Changes to a minibinder against an archaeal SCP2 domain

The target is the SCP2 sterol-binding domain-containing protein from a Thermoplasmatota archaeon.

Target sequence: MSDEADGREVLERVLEEFKEKMEEDESLRDKMEDFDRDIQVDFESGEQYNLSLDGGDVSDIKDGELEDPDITLTSDAVTLRKLLDGEIGAMEAYAKDKINLDASFTDMLKFKNLL

Starting binder: KKKKKKKKSVRELVRELREMLRGMSPATQLFYLLIVFPPLSSFEEYVAGKSEEEREEAAEIFLYEYAVLYEAFSN

Here is the predicted structure of the unmutated complex.
């Protein structure tokens, strides 16, 4: 019972927090305008969601699977909830294989140009 | 004009990243990093067909980014 979580609800909480941070921090908002991403989120329950970031605008969460997402996050809902609540850190979750990420190396080259 | 690029130390990059991430939960920090930093598997796929020079350049970038991520999330 203490390890139950609703994946859709937790994902909505993460996105709301991220949107609030962009509203509060103009530097963050400006940085995000450089990125266009189609993001897939696959929960281990089998639930699949997607959303997009387009020029700083974060879309609503949509049901289903994208053909060719830029980023795929795989996690269970409890892990993501614990991350949101600060019970674990992102590196702990990643190192214990509780979260799986897939992203384009081309986007890393964009990051190099910023450095 | 490519020669004047000064590399920041890992410690400087970590400080800048932590300031950007200040006040975010670990989940929101992860979401930000998903957008800006690719995972290890993407690097391996990228270099599979590249020249040795391109592979070396990419490896340097990759090591910097992993060092920054490791230090930012280890504290």
């Amino acid at each position: 019972m203490s390890d139950e979580a609703d994946g859709r609800e937790v994902l909505e909480r993460v996105l709301e927090e991220f949107k609030e941070k962009m509203e509060e921090d103009e530097s963050l908002r400006d940085k995000m305008e450089d990125f266009d991403r189609d993001i897939q989120v696959d929960f281990e329950s089998g639930e699949q969601y997607n959303l997009s970031l387009d020029g700083g605008d974060v879309s609503d969460i949509k049901d289903g699977e994208l053909e060719d997402p830029d980023i795929t996050l795989t996690s269970d809902a409890v892990t993501l909830r614990k991350l949101l609540d600060g019970e674990i850190g992102a590196m702990e979750a990643y190192a214990k294989d509780k979260i799986n990420l897939d992203a384009s190396f081309t986007d890393m080259l964009k990051f190099k140009n910023l450095l | 004009k490519k020669k004047k690029k000064k590399k920041k130390s890992v410690r400087e990059l970590v400080r800048e990243l932590r300031e950007m991430l200040r006040g975010m939960s670990p989940a929101t920090q992860l979401f930000y990093l998903l957008i800006v930093f690719p995972p290890l598997s993407s690097f391996e796929e990228y270099v599979a067909g590249k020249s040795e020079e391109e592979r070396e350049e990419a490896a340097e970038i990759f090591l910097y980014e992993y060092a920054v991520l490791y230090e930012a999330f280890s504290n």

All structures and outcomes here come from computation, and none has been measured experimentally.

1. L33F: a far better binder than the start, by prediction. The starting design cannot be placed reliably on the target, whereas F33, on binder helix 2, now nestles against target A90, M91, Y94 and L101. The larger aromatic ring plausibly anchors the helix in this hydrophobic patch. This candidate becomes the baseline, the best design so far.

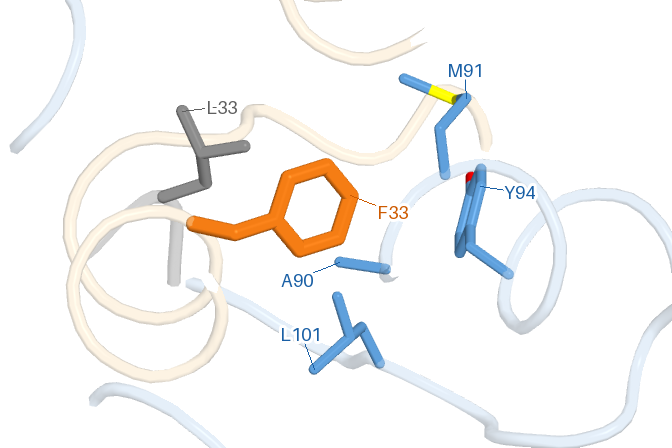
L33F beside target A90, M91, Y94 and L101, with the old side chain gray, the new one orange and target residues blue. Throughout, dashed lines are the polar contacts of just the one model drawn; the description keeps to bonds found in a majority of the models.

2. The V36L/P38V/Y66Q candidate is predicted to bind much worse. Binder position 36 trades target F35 for L114, loop position 38 stays on target F105, and position 66 gives up a faint touch of target Y94. Binder F31 also leaves target L15 and V58. No single change can be blamed, and the baseline stays.

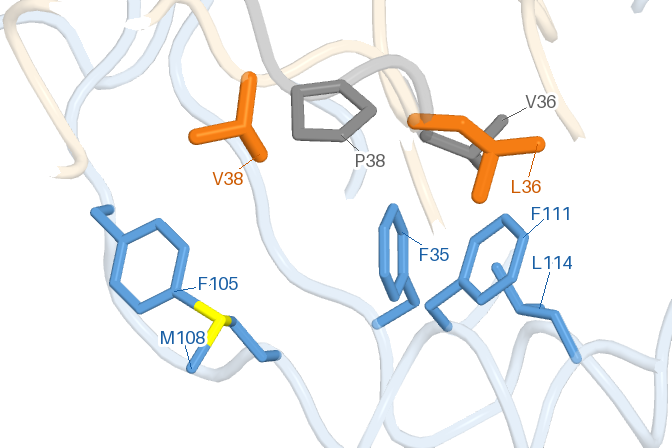
V36L and P38V near target F35, F105 and L114.

3. P26N/A27I/P38V is classified as sharply reducing predicted affinity, and no reliable complex emerges. In the baseline, binder P26 meets target G86, A27 fits against target V14, E17 and L84, and P38 touches target F105. Isoleucine may crowd alanine's space at the start of helix 2, though the changes are not separated.

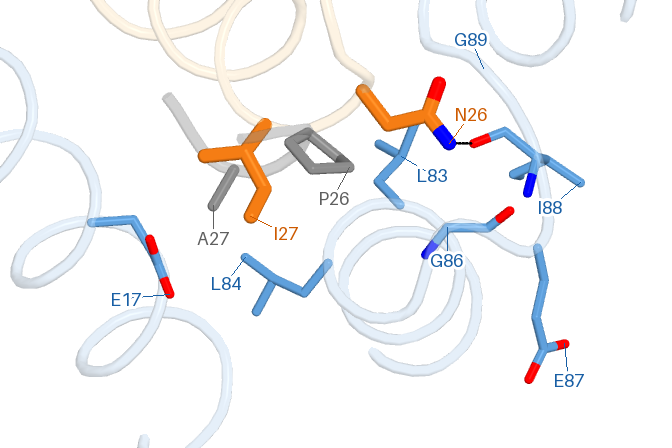
A27I and P26N near target E17, L84 and G86.

4. Against the baseline, E65I ranks lower for predicted binding. On helix 4, isoleucine turns a glancing approach into firmer contact with target F111, K112 and L115, but binder Y46 and I61 both lose target L109. A local hydrophobic gain apparently can cost packing elsewhere.

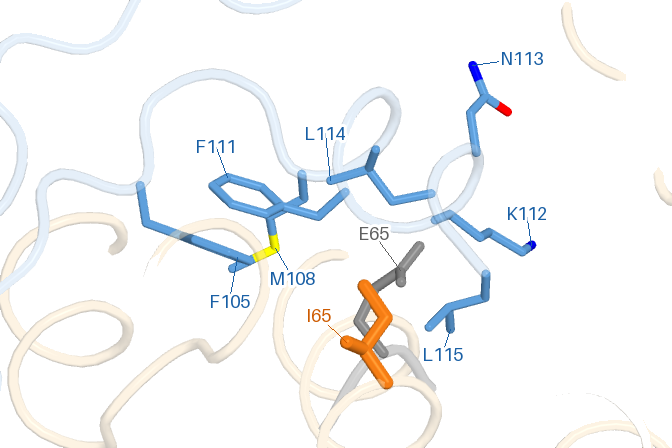
E65I near target F111, K112 and L115.

5. Versus the baseline, K1A is expected to bind far worse. Neither residue at this loose end holds the target steadily. Binder L13 loses target L115 and binder F31 loses target V58, but the contacts do not explain why.

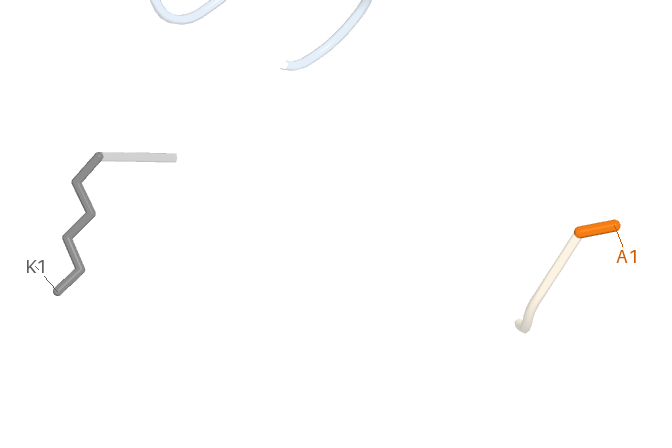
K1A, with the old binder laid onto the new pose and no target residue close enough to draw.

6. I35L: a worse binder in the prediction. Leucine keeps helix 2 against target M32, F35, R37 and L53, but the backbone hydrogen bond to R37 disappears. Binder M24 and Y32 also leave target L28. In this baseline, different side-chain branching may be enough to reseat the helix.

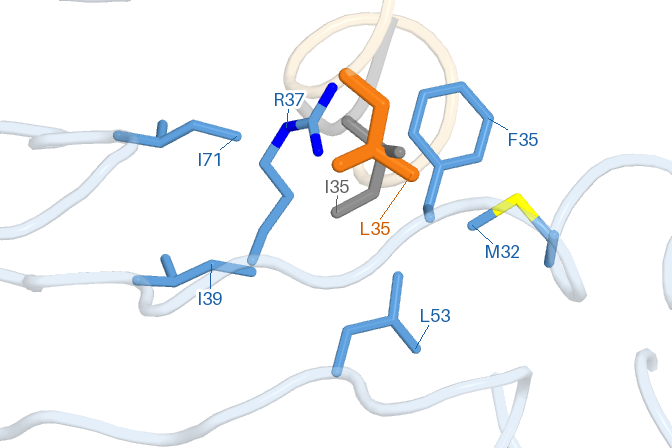
I35L among target M32, F35, R37 and L53.

7. The I61E candidate is modelled as binding much more weakly, with no dependable placement. Binder I61, on helix 4, lies against target L109 and K112. This baseline may rely on that nonpolar contact, which a charged glutamate would reproduce poorly.

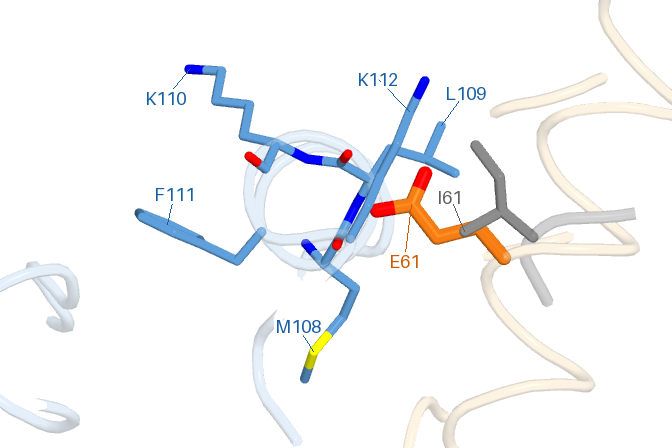
I61E near target L109 and K112, with the variant laid onto the earlier design's pose.

8. Y70R counts as strongly affinity-reducing in the prediction. The tyrosine on helix 4 rests against target M91, while arginine finds no steady partner. The binder shifts, with its L13 leaving target L115 and its A27 leaving target E17. Losing the M91 contact may loosen the arrangement.

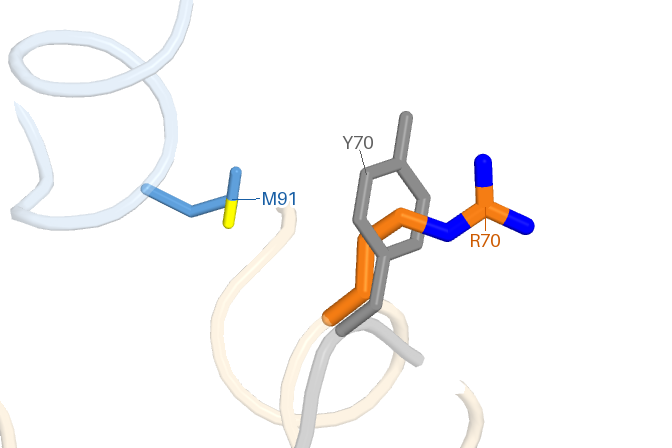
Y70R beside target M91.

9. Compared with the baseline, R11E/L40P/Y70R ranks far lower for predicted binding, and its placement is uncertain. Binder R11 has no steady contact to lose, but the L40 backbone hydrogen-bonds to target Y94, which proline may prevent. Y70R already fares badly alone here, so the other changes cannot be judged.

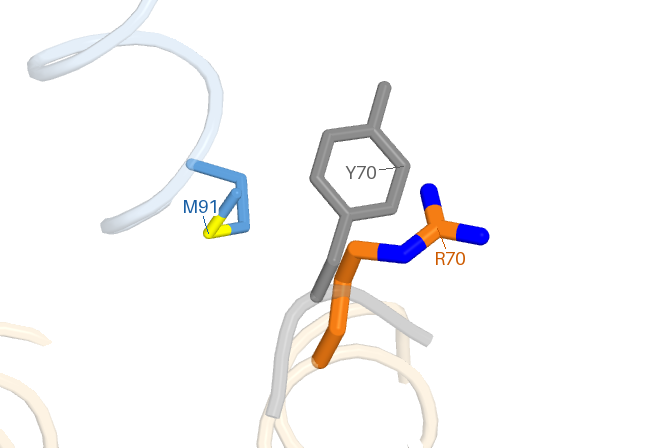
The Y70R change of this candidate, beside target M91.

10. Versus the baseline, P39A/I61T/L69M is predicted to bind far worse, without a credible complex. Binder P39 ordinarily meets target Y94, L101 and A103, I61 meets target L109 and K112, and L69 meets target L115. Loosening the loop while altering nonpolar contacts on helix 4 may be too much together.

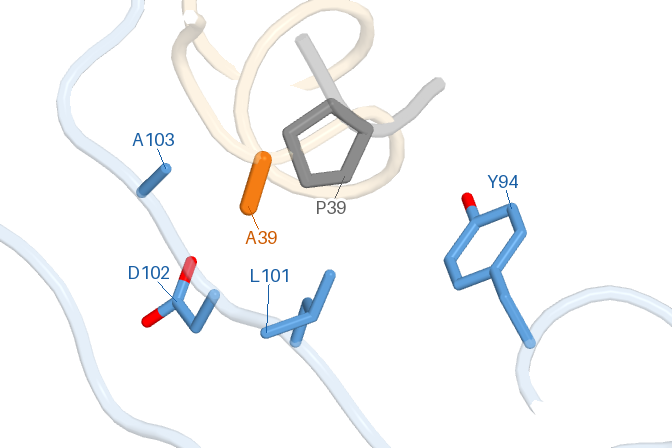
P39A near target Y94, L101 and A103, with the variant laid onto the earlier design's pose.

11. K4R/T28A/L69I: a much worse binder, as computed, again without a settled position. Binder K4 makes no steady contact, T28 touches target F18 and K21, and L69 touches target L115. Alanine could leave a gap on helix 2, though reshaping position 69 might also matter.

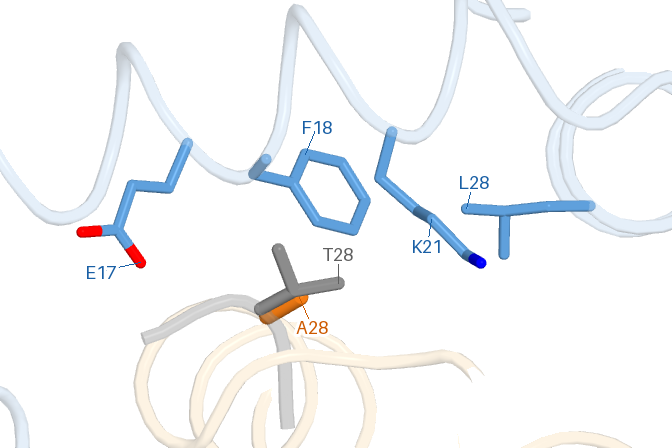
T28A near target F18 and K21.

12. The T28V/Y32L/I61E candidate is predicted to bind better and becomes the baseline. Binder V28 retains target F18 and K21, L32 keeps target M32 while trading L28 for F18, and E61 now meets target M108. On helix 1, binder E16 and L17 gain target L115. Removing hydroxyl groups plausibly suits the greasy surface around F18. Since I61E alone fares badly, its effect seems to depend on its companions.

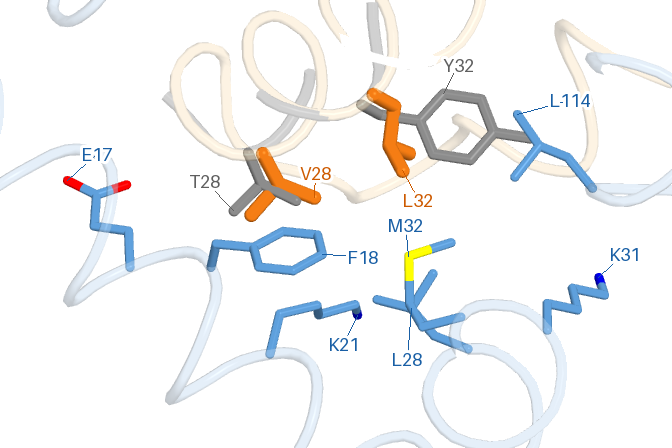
Y32L and T28V near target F18, K21, L28 and M32.

13. L34I/V36L/Y70R falls into the strongly affinity-reducing class, by prediction. Binder I34 adds target I71 to L73 and L101, but L36 keeps only target F35, losing F111 and L114, and R70 lets go of target M91. The binder shifts and helix 1 loses target F111 and L115, which may outweigh the gains along helix 2.

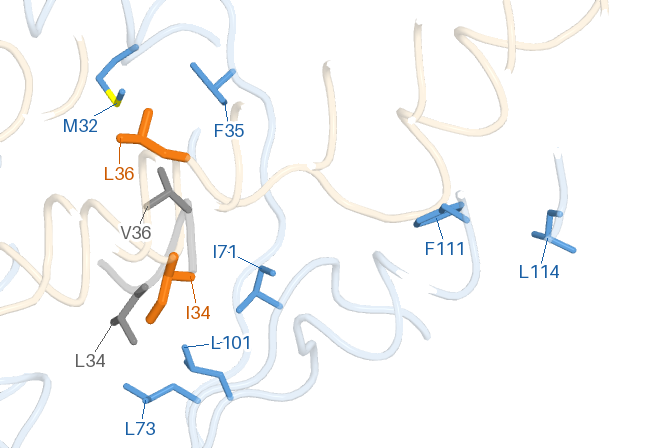
L34I and V36L near target F35, I71, L73, L101, F111 and L114.

14. Against the baseline, E16L/L32H/I35R ranks far lower for predicted binding and cannot be placed reliably. Binder E16 normally touches target L115, L32 meets target F18 and M32, and I35 lies among target M32, F35, R37 and L53. Burying polar histidine and charged arginine there, the latter near R37, is a likely cost.

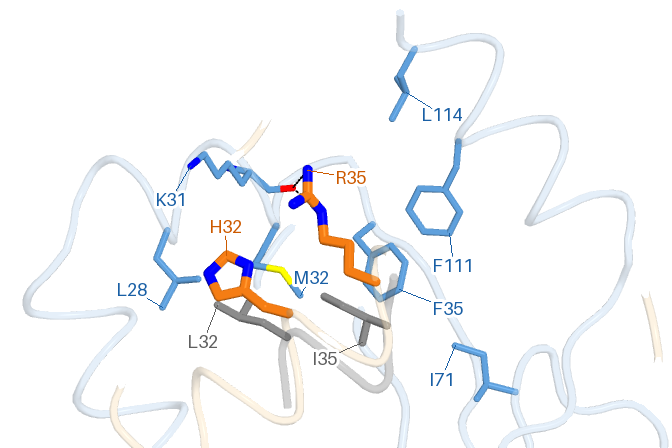
I35R and L32H near target M32 and F35.

15. Versus the baseline, L32M/Y70N/F73Y is expected to bind much worse, leaving no trustworthy complex. Position 32 becomes more flexible beside target F18 and M32, asparagine replaces the ring against target M91, and position 73, which only grazes target A90 and M91, gains a hydroxyl. Their separate effects are unresolved.

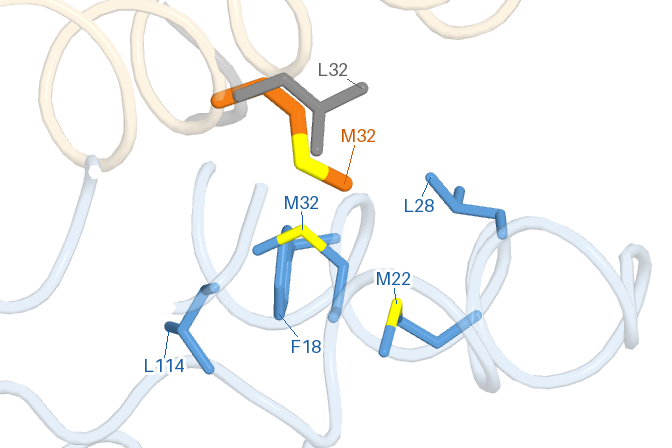
L32M near target F18 and M32.

16. L34I/I35L/F62Y: a better binder in the prediction, and the new baseline. Binder I34 keeps target L73 and L101, L35 retains only target R37 and L53, and position 62 leaves target M108. Meanwhile binder F31 gains target V14 and L15, and the binder's G23 backbone hydrogen-bonds to target K21. Helix 2 may be seated better overall, although I35L alone is unfavorable in an earlier baseline.

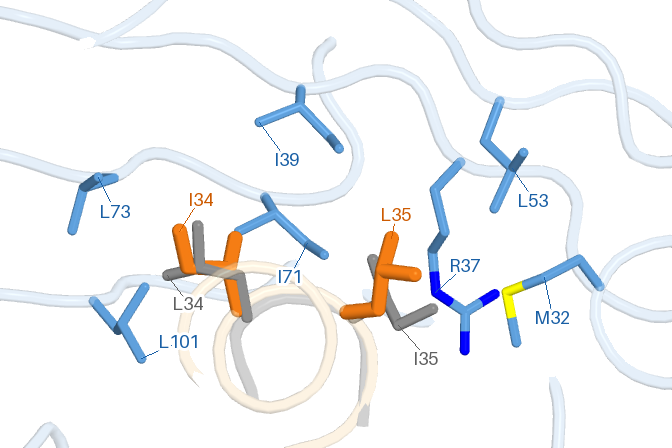
I35L and L34I near target R37, L53, L73 and L101.

17. The V36L/P38V/Y70R candidate is predicted to bind about as well as the baseline, which stays. Binder L36 trades target F35 and L114 for F111, V38 meets target M108 instead of brushing F105, and R70 keeps target M91. All these changes appear in earlier heavy losses, so context seems to matter, perhaps because arginine's aliphatic stem can serve M91 here.

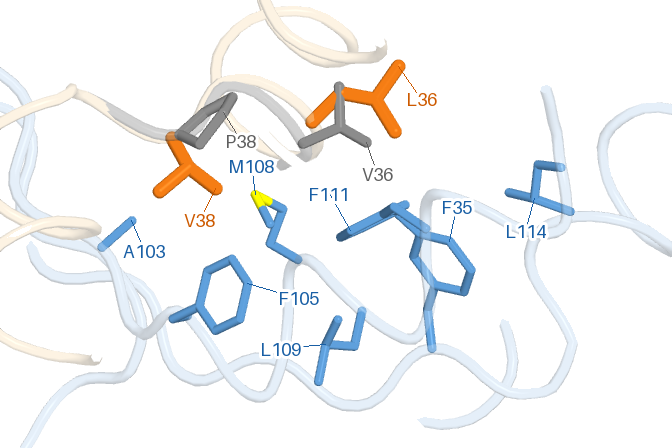
V36L and P38V near target F35, F105, M108, F111 and L114.

18. L40P is classed as severely reducing predicted affinity, with no reliable placement. The backbone of binder L40, at the start of helix 3, hydrogen-bonds to target Y94. Proline lacks an amide hydrogen and restricts the backbone, so it could break that bond or distort the neighboring loop.

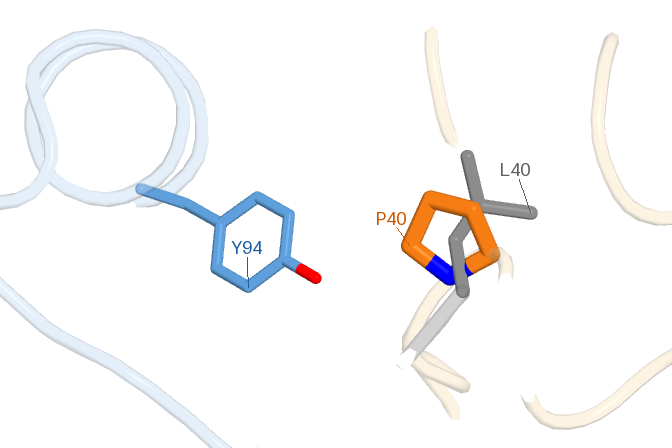
L40P beside target Y94.

The best design overall is candidate 16, carrying T28V/Y32L/L33F/L34I/I35L/I61E/F62Y. It has a confidently modelled interface and is predicted to bind far better than the start.

Final binder: KKKKKKKKSVRELVRELREMLRGMSPAVQLFLFILVFPPLSSFEEYVAGKSEEEREEAAEEYLYEYAVLYEAFSN

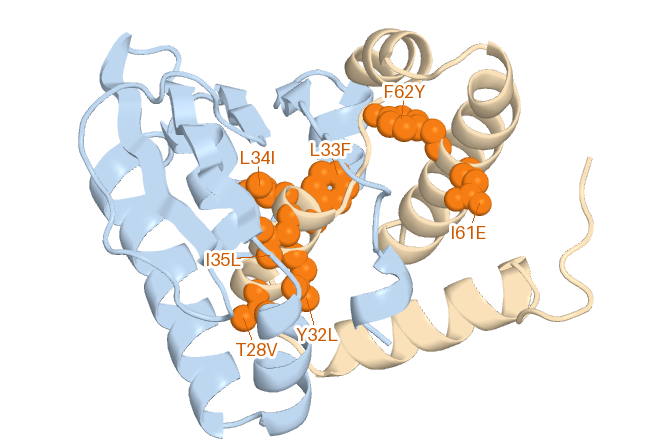
The whole final complex, with the target pale blue, the binder pale orange and side chains that differ from the start as orange spheres.

For this target, the predictions favor a hydrophobic helix 2. The clearest preference is phenylalanine at binder position 33, against target A90, M91, Y94 and L101. Binder F31 reaches target V14, L15, F18, I39 and L51, while aliphatic side chains at 28, 32, 34, 35 and 36 meet target F18, M32, L73, L53 and F35.

Around this core, they favor keeping binder F37 and P39 against target Y94 and L101, with backbone and serine hydrogen bonds from positions 40 to 42. Leucines on helix 1 cover target F111, L114 and L115. On helix 4, binder Y64, V68 and L69 meet target F111, and the rings at 70 and 73 meet target M91.

The predictions argue against proline at binder position 40 and, less directly, against polar or charged side chains at 32 and 35 or bulk at 27. Changes at 35, 61 and 70 fare differently in different settings, so each is best judged together with the rest of the design.